# Fitting a minibinder to a Pif1-like 2B domain

How can a small helical protein cover an oily patch while accommodating the polar groups around it? This site, on a DNA helicase Pif1-like 2B domain-containing protein from Plakobranchidae, mixes phenylalanine and proline rings with glutamines, glutamates and a serine.

Target sequence: MTYTSINRMVDDGQSVQFPVEFLNSIEISGLPPHCLQLKTGMPVMLMRSLKPPELINGTRCIVVSCTPNVAEVEIAAGAYKGQRHFIPRIPLEPFDTQLPFNFQRRQLPLRPCFGMTINN

Starting 67-residue binder: SKEKERLYKAALELAKLLFKNGITIKKASKNVKTIMSKLKKNQGFTERQVIMIMFYFFKIMNELENQ

Co-folded model of the target and the binder:
């Protein structure tokens, strides 16, 4: 299942229009990707706190099922291991990027988590 | 800052080059991933720096097209 994000400038009366292709192309560590490819069994990491204490930023999960707008995940470790939760698309803004502009990405707050690669 | 000036100058040079060769904002937008990849690979900019360059680039291109 591929989840494409919806991106827009955070507009405070801004007259300059930036191409949506540019916003879609932004890949930074604080945001899930524009094209998020998920499949059952895939390890993922939660990128925002949705429901403390179970679902916090950094929670590691396994994908259980995918629908067009929601992914079901199972917590992979810790006190809540085995709990299943639905992860929806949410509005996300880049955190502390030092960019001269701001934008909103609507996406599942998940990214692939491949262990050793994540540690680098 | 010196970094912002360096990134703006890179964006200005890119915009001037593409504008002189008849490349529109639409064409640049369709090729944005390729342009960003070349900036990272050939010029050694970080991901954040490339994002800043492209932000300035599109601002400059808007000015050039709307003279």
């Amino acid at each position: 299942m591929t989840y494409t994000s919806i991106n827009r400038m955070v507009d405070d009366g801004q007259s300059v229009q930036f191409p949506v292709e540019f916003l879609n192309s932004i890949e930074i560590s604080g945001l899930p990707p524009h094209c998020l490819q998920l499949k059952t069994g895939m390890p993922v990491m939660l990128m925002r706190s949705l429901k403390p204490p179970e679902l916090i930023n950094g929670t590691r999960c396994i994908v259980v099922s995918c629908t067009p707008n929601v992914a079901e995940v199972e917590i992979a470790a810790g006190a809540y291991k085995g709990q299943r939760h639905f992860i929806p698309r949410i509005p996300l803004e880049p955190f502390d990027t030092q960019l001269p502009f701001n934008f909103q990405r609507r996406q599942l707050p998940l990214r692939p988590c491949f262990g050793m690669t994540i540690n680098n | 800052s010196k970094e912002k000036e360096r990134l703006y100058k890179a964006a200005l040079e890119l915009a001037k080059l593409l504008f002189k060769n008849g490349i529109t904002i639409k064409k640049a937008s369709k090729n944005v991933k390729t342009i960003m990849s070349k900036l990272k690979k050939n010029q050694g900019f970080t991901e954040r720096q490339v994002i800043m360059i492209m932000f300035y680039f599109f601002k400059i291109m808007n000015e050039l097209e709307n003279q």

All structures and outcomes here are computed rather than measured.

Initially, the binder's second helix rests Ser29 on target Pro19, and Val32 on target Glu21 and Phe22. Its third helix lays Ile51, Met52, Met54, Phe55, Phe58 and Lys59 across the patch around target Phe18, Phe22, Pro100 and Phe101. Every mutation is in the binder, and each mutant is compared with the template, the best design so far.

## Isoleucine 25 to methionine, phenylalanine 58 to threonine

What does this pair do to the predicted interaction? It loosens it greatly. Ile25 only grazes target Pro19, whereas Phe58 covers target Phe18, Pro19 and Phe22. Small, polar threonine probably cannot replace that ring, though the mutant yields no reliable complex to inspect.

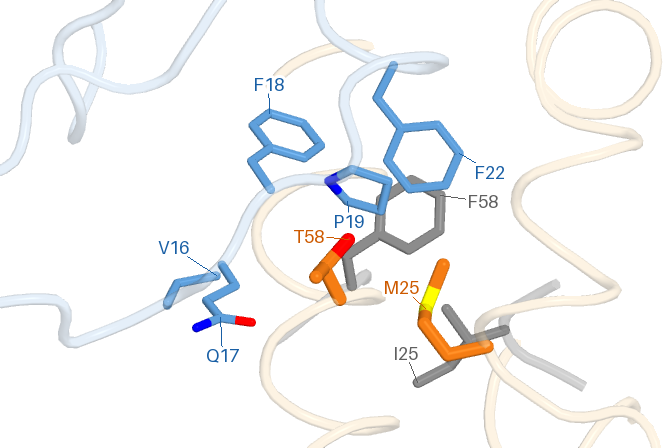
Isoleucine 25 to methionine and phenylalanine 58 to threonine, with old side chains gray, new ones orange, and target residues including Phe18, Pro19 and Phe22 blue. Only one of the repeated predictions is pictured each time, with dashes for its possible hydrogen bonds; the text follows the consensus of the predictions, so the two can differ.

## Isoleucine 25 to methionine, methionine 36 to arginine, phenylalanine 58 to alanine

Is this mutant expected to attach better? No, far less well. Its placement is uncertain. Alanine removes the same ring, and arginine adds charge where Met36 brushes target Phe22 and Ser25. Both mutants so far also carry Met25, so the ring cannot take sole blame.

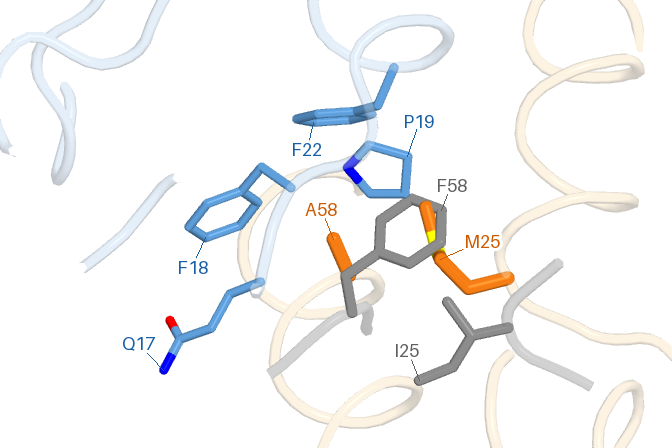
Phenylalanine 58 to alanine and isoleucine 25 to methionine, near target Phe18, Pro19 and Phe22.

## Valine 32 to alanine, lysine 33 to leucine

Is predicted binding lower or higher? Much lower. No dependable arrangement emerges. Lys33 only skims target Ser25, so the likelier cost is shortening Val32, whose branches meet target Glu21 and Phe22.

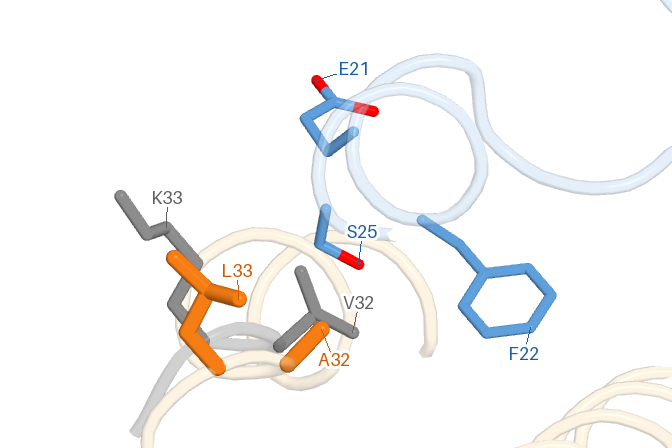
Valine 32 to alanine and lysine 33 to leucine, near target Glu21, Phe22 and Ser25.

## Phenylalanine 55 to tryptophan, phenylalanine 58 to valine

What is the predicted binding consequence? Decline. Phe55 nestles among target Phe18, Phe22, Pro100 and Phe101. Tryptophan may crowd that space while valine underfills position 58, but the modelled complex is too uncertain to tell.

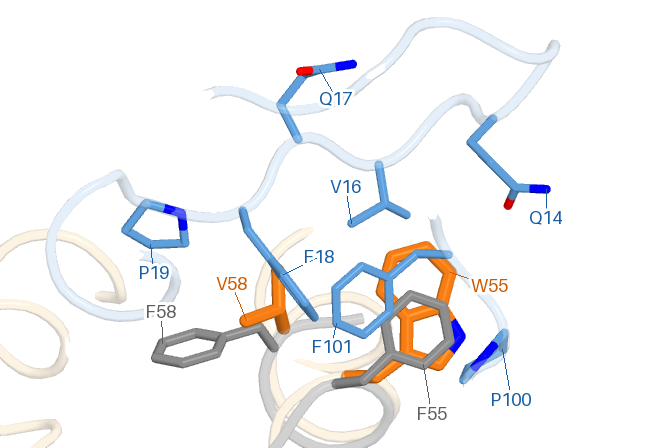
Phenylalanine 55 to tryptophan and phenylalanine 58 to valine, near target Phe18, Pro19, Pro100 and Phe101.

## Valine 32 to alanine, methionine 52 to glutamine

Is this a gain, a loss or neutral for computed binding? A large loss. Again a mutant carrying Ala32 finds no convincing position, suggesting that bulk matters there. Glutamine may contribute by putting a polar amide where Met52 meets target Pro100.

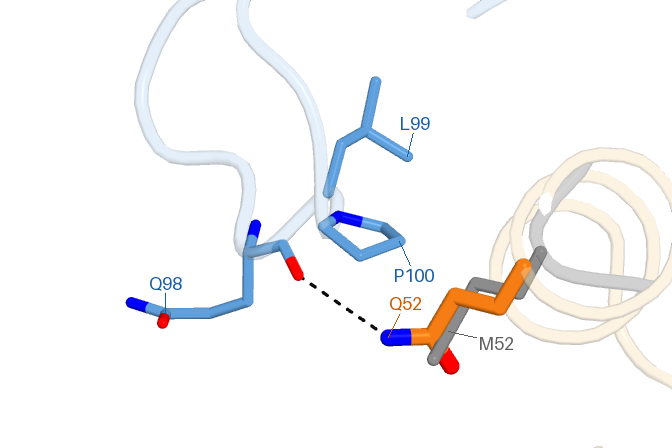
Methionine 52 to glutamine, near target Gln98, Leu99 and Pro100.

## Isoleucine 25 to lysine, asparagine 62 to histidine

Is this a stronger or weaker predicted binder than the template? A far stronger one. Long, flexible Lys25 hydrogen-bonds to the backbone of target Val16 and Gln17, which isoleucine's side chain cannot do. His62, on the third helix, presses against those same residues, which Asn62 scarcely reaches. Binder Ser29 also gains contact with target Glu21. Either mutation could drive the gain, and both enter the template.

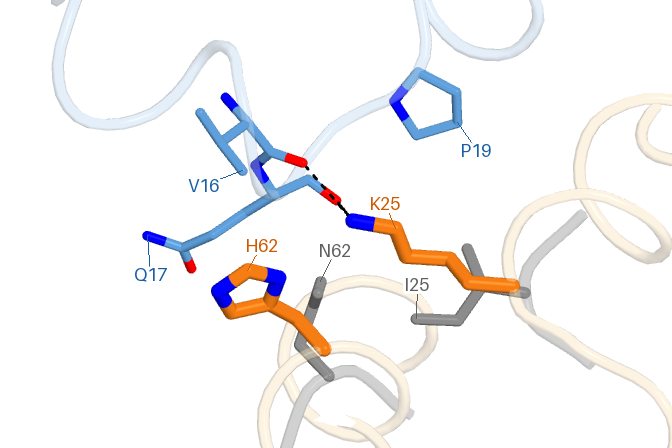
Asparagine 62 to histidine and isoleucine 25 to lysine, near target Val16, Gln17 and Pro19.

## Lysine 33 to serine, arginine 48 to isoleucine, phenylalanine 58 to tyrosine

What happens to the modelled interaction? It loosens. Position 33 stays marginal, Ile48 settles on target Leu99, and Tyr58 keeps phenylalanine's partners. However, binder Phe55 loses target Phe22, and His62 loses target Val16. The added hydroxyl may nudge the third helix out of place.

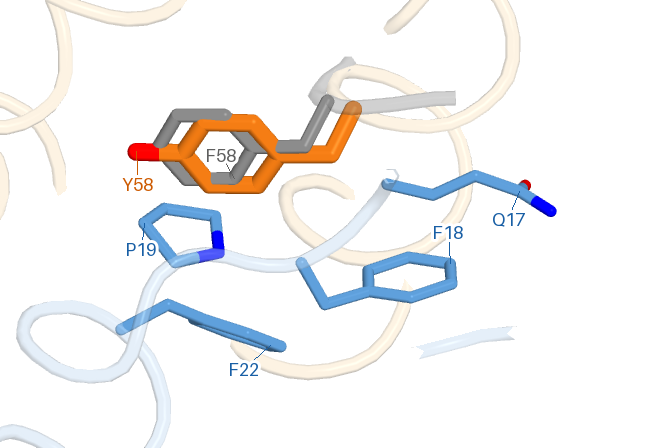
Phenylalanine 58 to tyrosine, near target Phe18, Pro19 and Phe22.

## Lysine 33 to methionine, arginine 48 to leucine

Is attachment predicted to improve? No, it worsens sharply. Glancing contacts become closer ones, Met33 with target Ser25 and Leu48 with target Gln98 and Leu99, so packing does not explain the result. Removing positive charges near acidic target residues might.

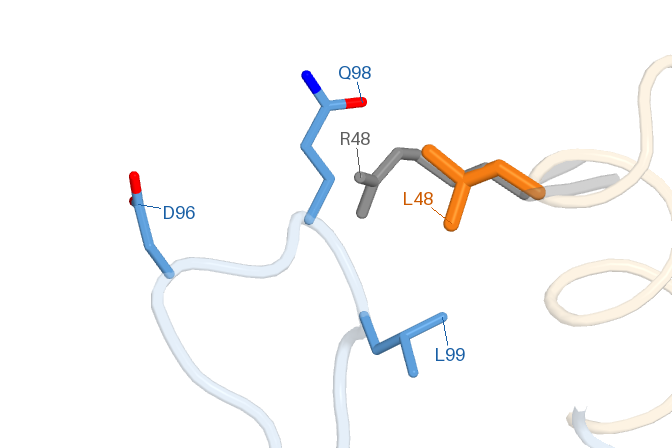
Arginine 48 to leucine, near target Asp96, Gln98 and Leu99.

## Valine 32 to isoleucine, glutamate 47 to glutamine

Is computed binding lower or higher? Higher. One carbon larger, Ile32 keeps target Glu21 and Phe22 and also reaches target Ser25. Position 47 still only grazes target Glu27, but losing its negative charge may ease repulsion. Both mutations carry forward, their shares unresolved.

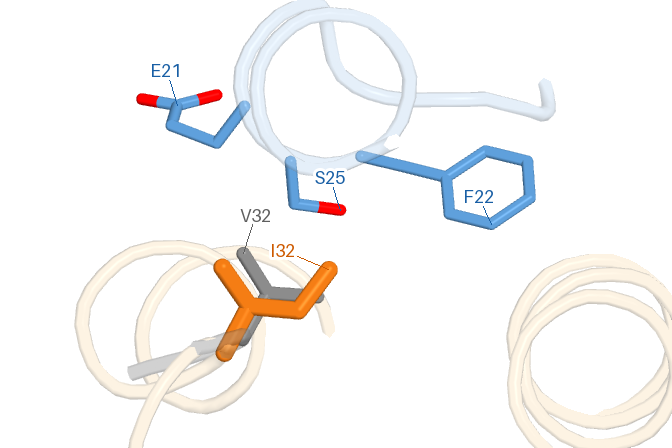
Valine 32 to isoleucine, near target Glu21, Phe22 and Ser25.

## Serine 37 to alanine, phenylalanine 55 to lysine

Which word sums up the expected effect on binding? Decline, and a steep one. The binder cannot be placed reliably. Ser37 has no lasting target contact, so suspicion falls on lysine, whose charge would be costly to bury among the target's rings.

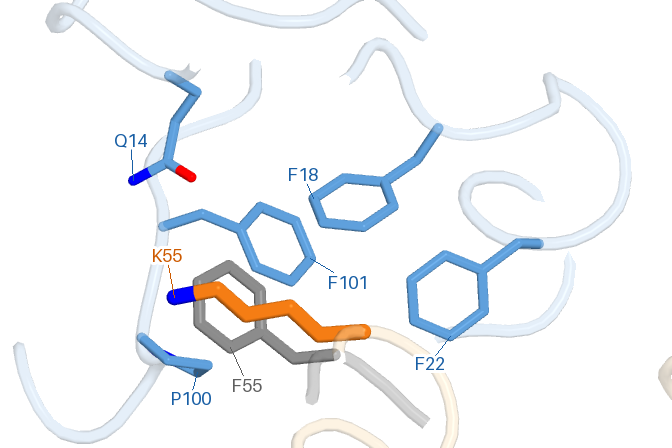
Phenylalanine 55 to lysine, near target Phe18, Phe22, Pro100 and Phe101.

## Serine 29 to glycine, methionine 52 to valine, phenylalanine 55 to tyrosine

Gain, loss or neutral for predicted binding? Gain. Tyr55 preserves the aromatic packing, and its hydroxyl hydrogen-bonds to target Gln14. Val52 still meets target Pro100, Gly29 eases off target Pro19 and Glu21, and binder Lys25 now lies against target Gln17. The hydrogen bond is a plausible cause but is not tested alone. All three mutations join the template.

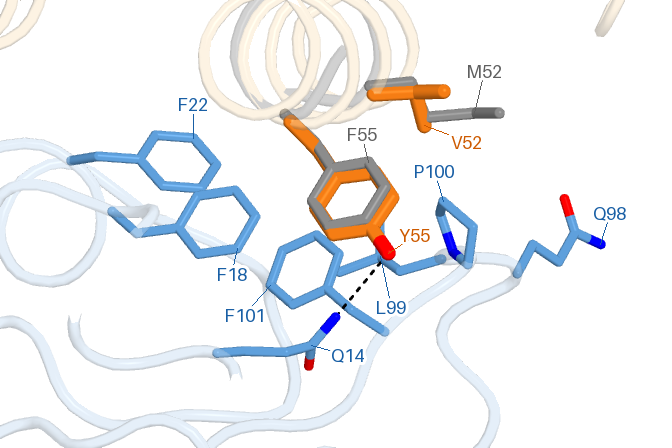
Phenylalanine 55 to tyrosine and methionine 52 to valine, near target Gln14, Phe18, Phe22, Pro100 and Phe101.

## Glutamine 47 to arginine, valine 52 to isoleucine

What do these do to the predicted interaction? Nothing notable; it holds. Arg47 leans on target Glu27, Ile52 adds target Leu99, and His62 hydrogen-bonds to the backbone of target Val16. Meanwhile, binder Lys25, Ile32 and Ile51 lose packing against target Gln17, Ser25 and Phe22, respectively. The changes seem to cancel, and the template stays.

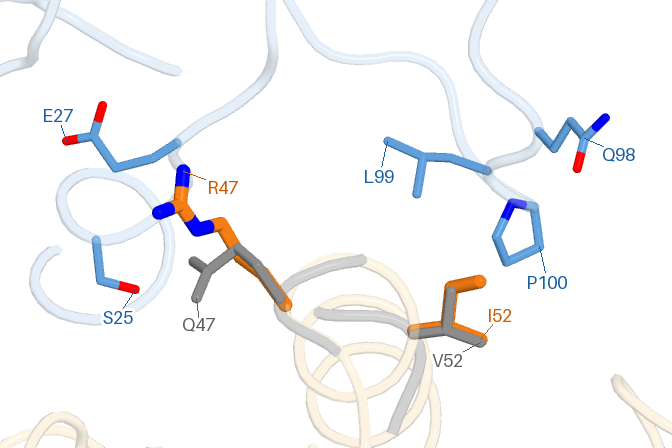
Valine 52 to isoleucine and glutamine 47 to arginine, near target Glu27, Leu99 and Pro100.

## Methionine 36 to glutamine, phenylalanine 58 to tyrosine

Does the modelled binder attach better? No, less well. Gln36 gains a hydrogen bond to target Ser25 and Tyr58 retains the ring's contacts, leaving the drop unexplained. Both mutants carrying Tyr58 fall behind, hinting that a hydroxyl is unwelcome on this nonpolar surface.

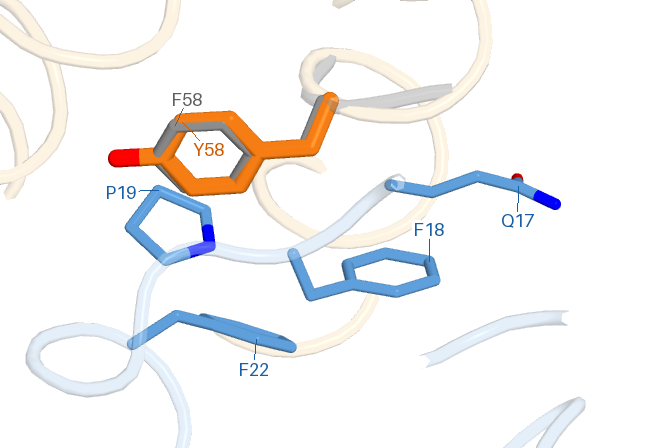
Phenylalanine 58 to tyrosine, beside target Gln17, Phe18, Pro19 and Phe22.

## Tyrosine 55 to lysine, histidine 62 to glutamate

Is expected binding lower or higher? Far lower. No trustworthy complex results. Lysine again replaces a ring in the oily patch, and glutamate replaces the ring against target Val16 and Gln17. Both charges probably resist leaving water.

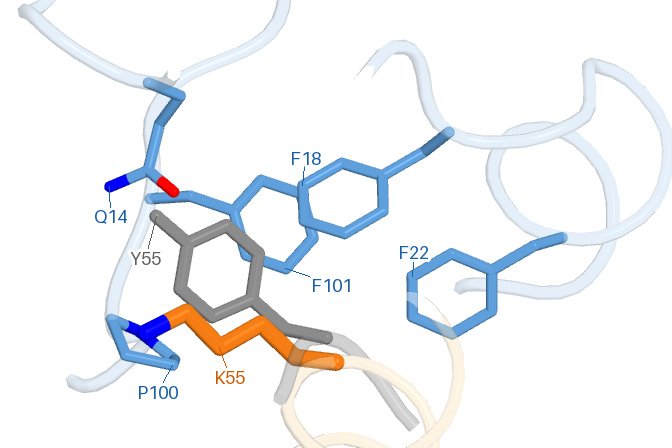
Tyrosine 55 to lysine, near target Gln14, Phe18, Phe22 and Phe101.

## Glycine 29 to tyrosine, methionine 36 to glutamine, tyrosine 55 to leucine

Does predicted binding rise or fall? It falls sharply. Leu55 keeps nonpolar contacts but forfeits the hydrogen bond to target Gln14. Tyr29 covers target Pro19, Glu21 and Phe22, while Gln36 merely brushes that phenylalanine. Binder Tyr56 and Lys59 gain contacts, but Lys25 loses packing with target Gln17, and Ile32 with target Glu21 and Ser25. Bulky Tyr29 may be levering the second helix away.

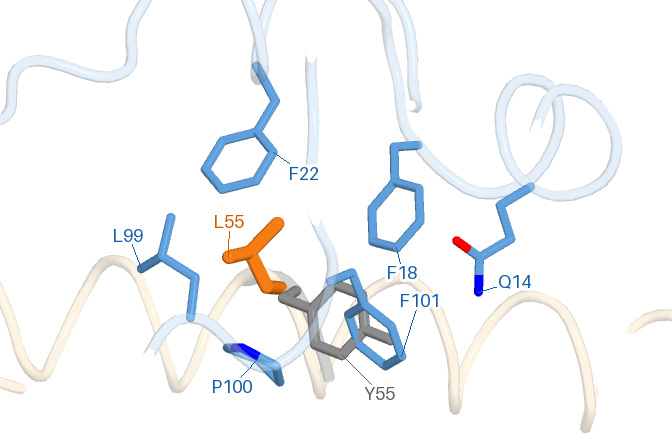
Tyrosine 55 to leucine, near target Gln14, Phe18, Phe22, Leu99 and Phe101.

## Glycine 29 to asparagine, valine 52 to proline, histidine 62 to asparagine

What word describes the computed binding effect? Decline, by a wide margin. The binding geometry is unresolved. Proline may distort the third helix opposite target Pro100, Asn29 may crowd target Pro19 and Glu21, and Asn62 probably surrenders histidine's packing.

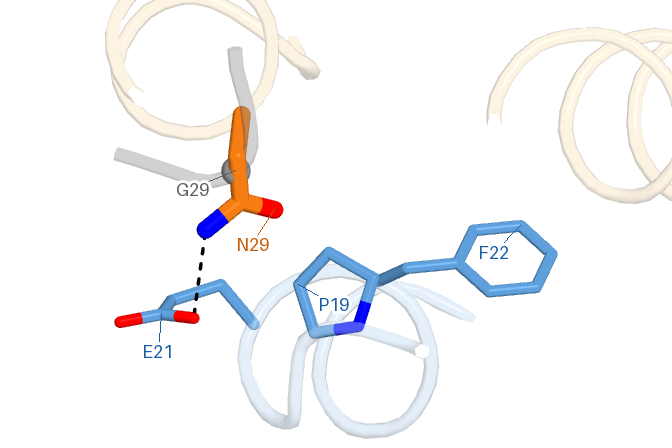
Glycine 29 to asparagine, near target Pro19, Glu21 and Phe22.

## What this target wants

The best design combines isoleucine 25 to lysine, serine 29 to glycine, valine 32 to isoleucine, glutamate 47 to glutamine, methionine 52 to valine, phenylalanine 55 to tyrosine and asparagine 62 to histidine. Its interface is confidently modelled, and its predicted binding far exceeds that of the start.

Final sequence: SKEKERLYKAALELAKLLFKNGITKKKAGKNIKTIMSKLKKNQGFTQRQVIVIMYYFFKIMHELENQ

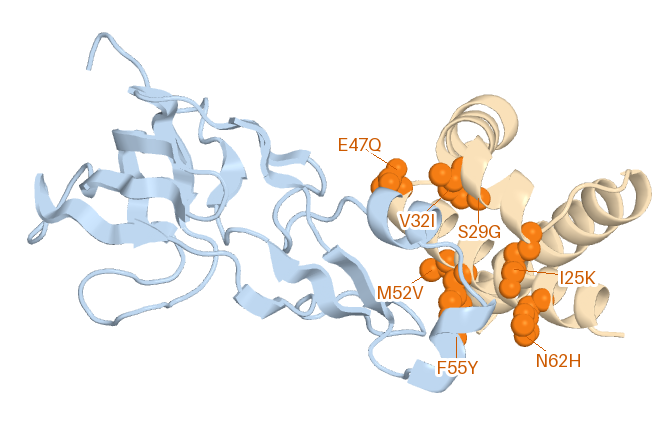
The final complex, with the target pale blue, the binder pale orange and side chains that differ from the start as orange spheres.

The predictions favor an aromatic center, binder Tyr55 and Phe58, over target Phe18 and Phe22, with the tyrosine reaching target Gln14. Binder Ile32, Ile51, Val52 and Met54 supply the surrounding nonpolar packing, and Lys59 also rests on target Phe18. At the rim, they favor the hydrogen-bond donor Lys25 together with the ring of His62 against target Val16 and Gln17.

Although every mutation is tested in company, the predictions argue against lysine at binder position 55, shrinking 32 or 58, a hydroxyl at 58, bulk at 29, proline in the third helix, and removing both positive charges at 33 and 48.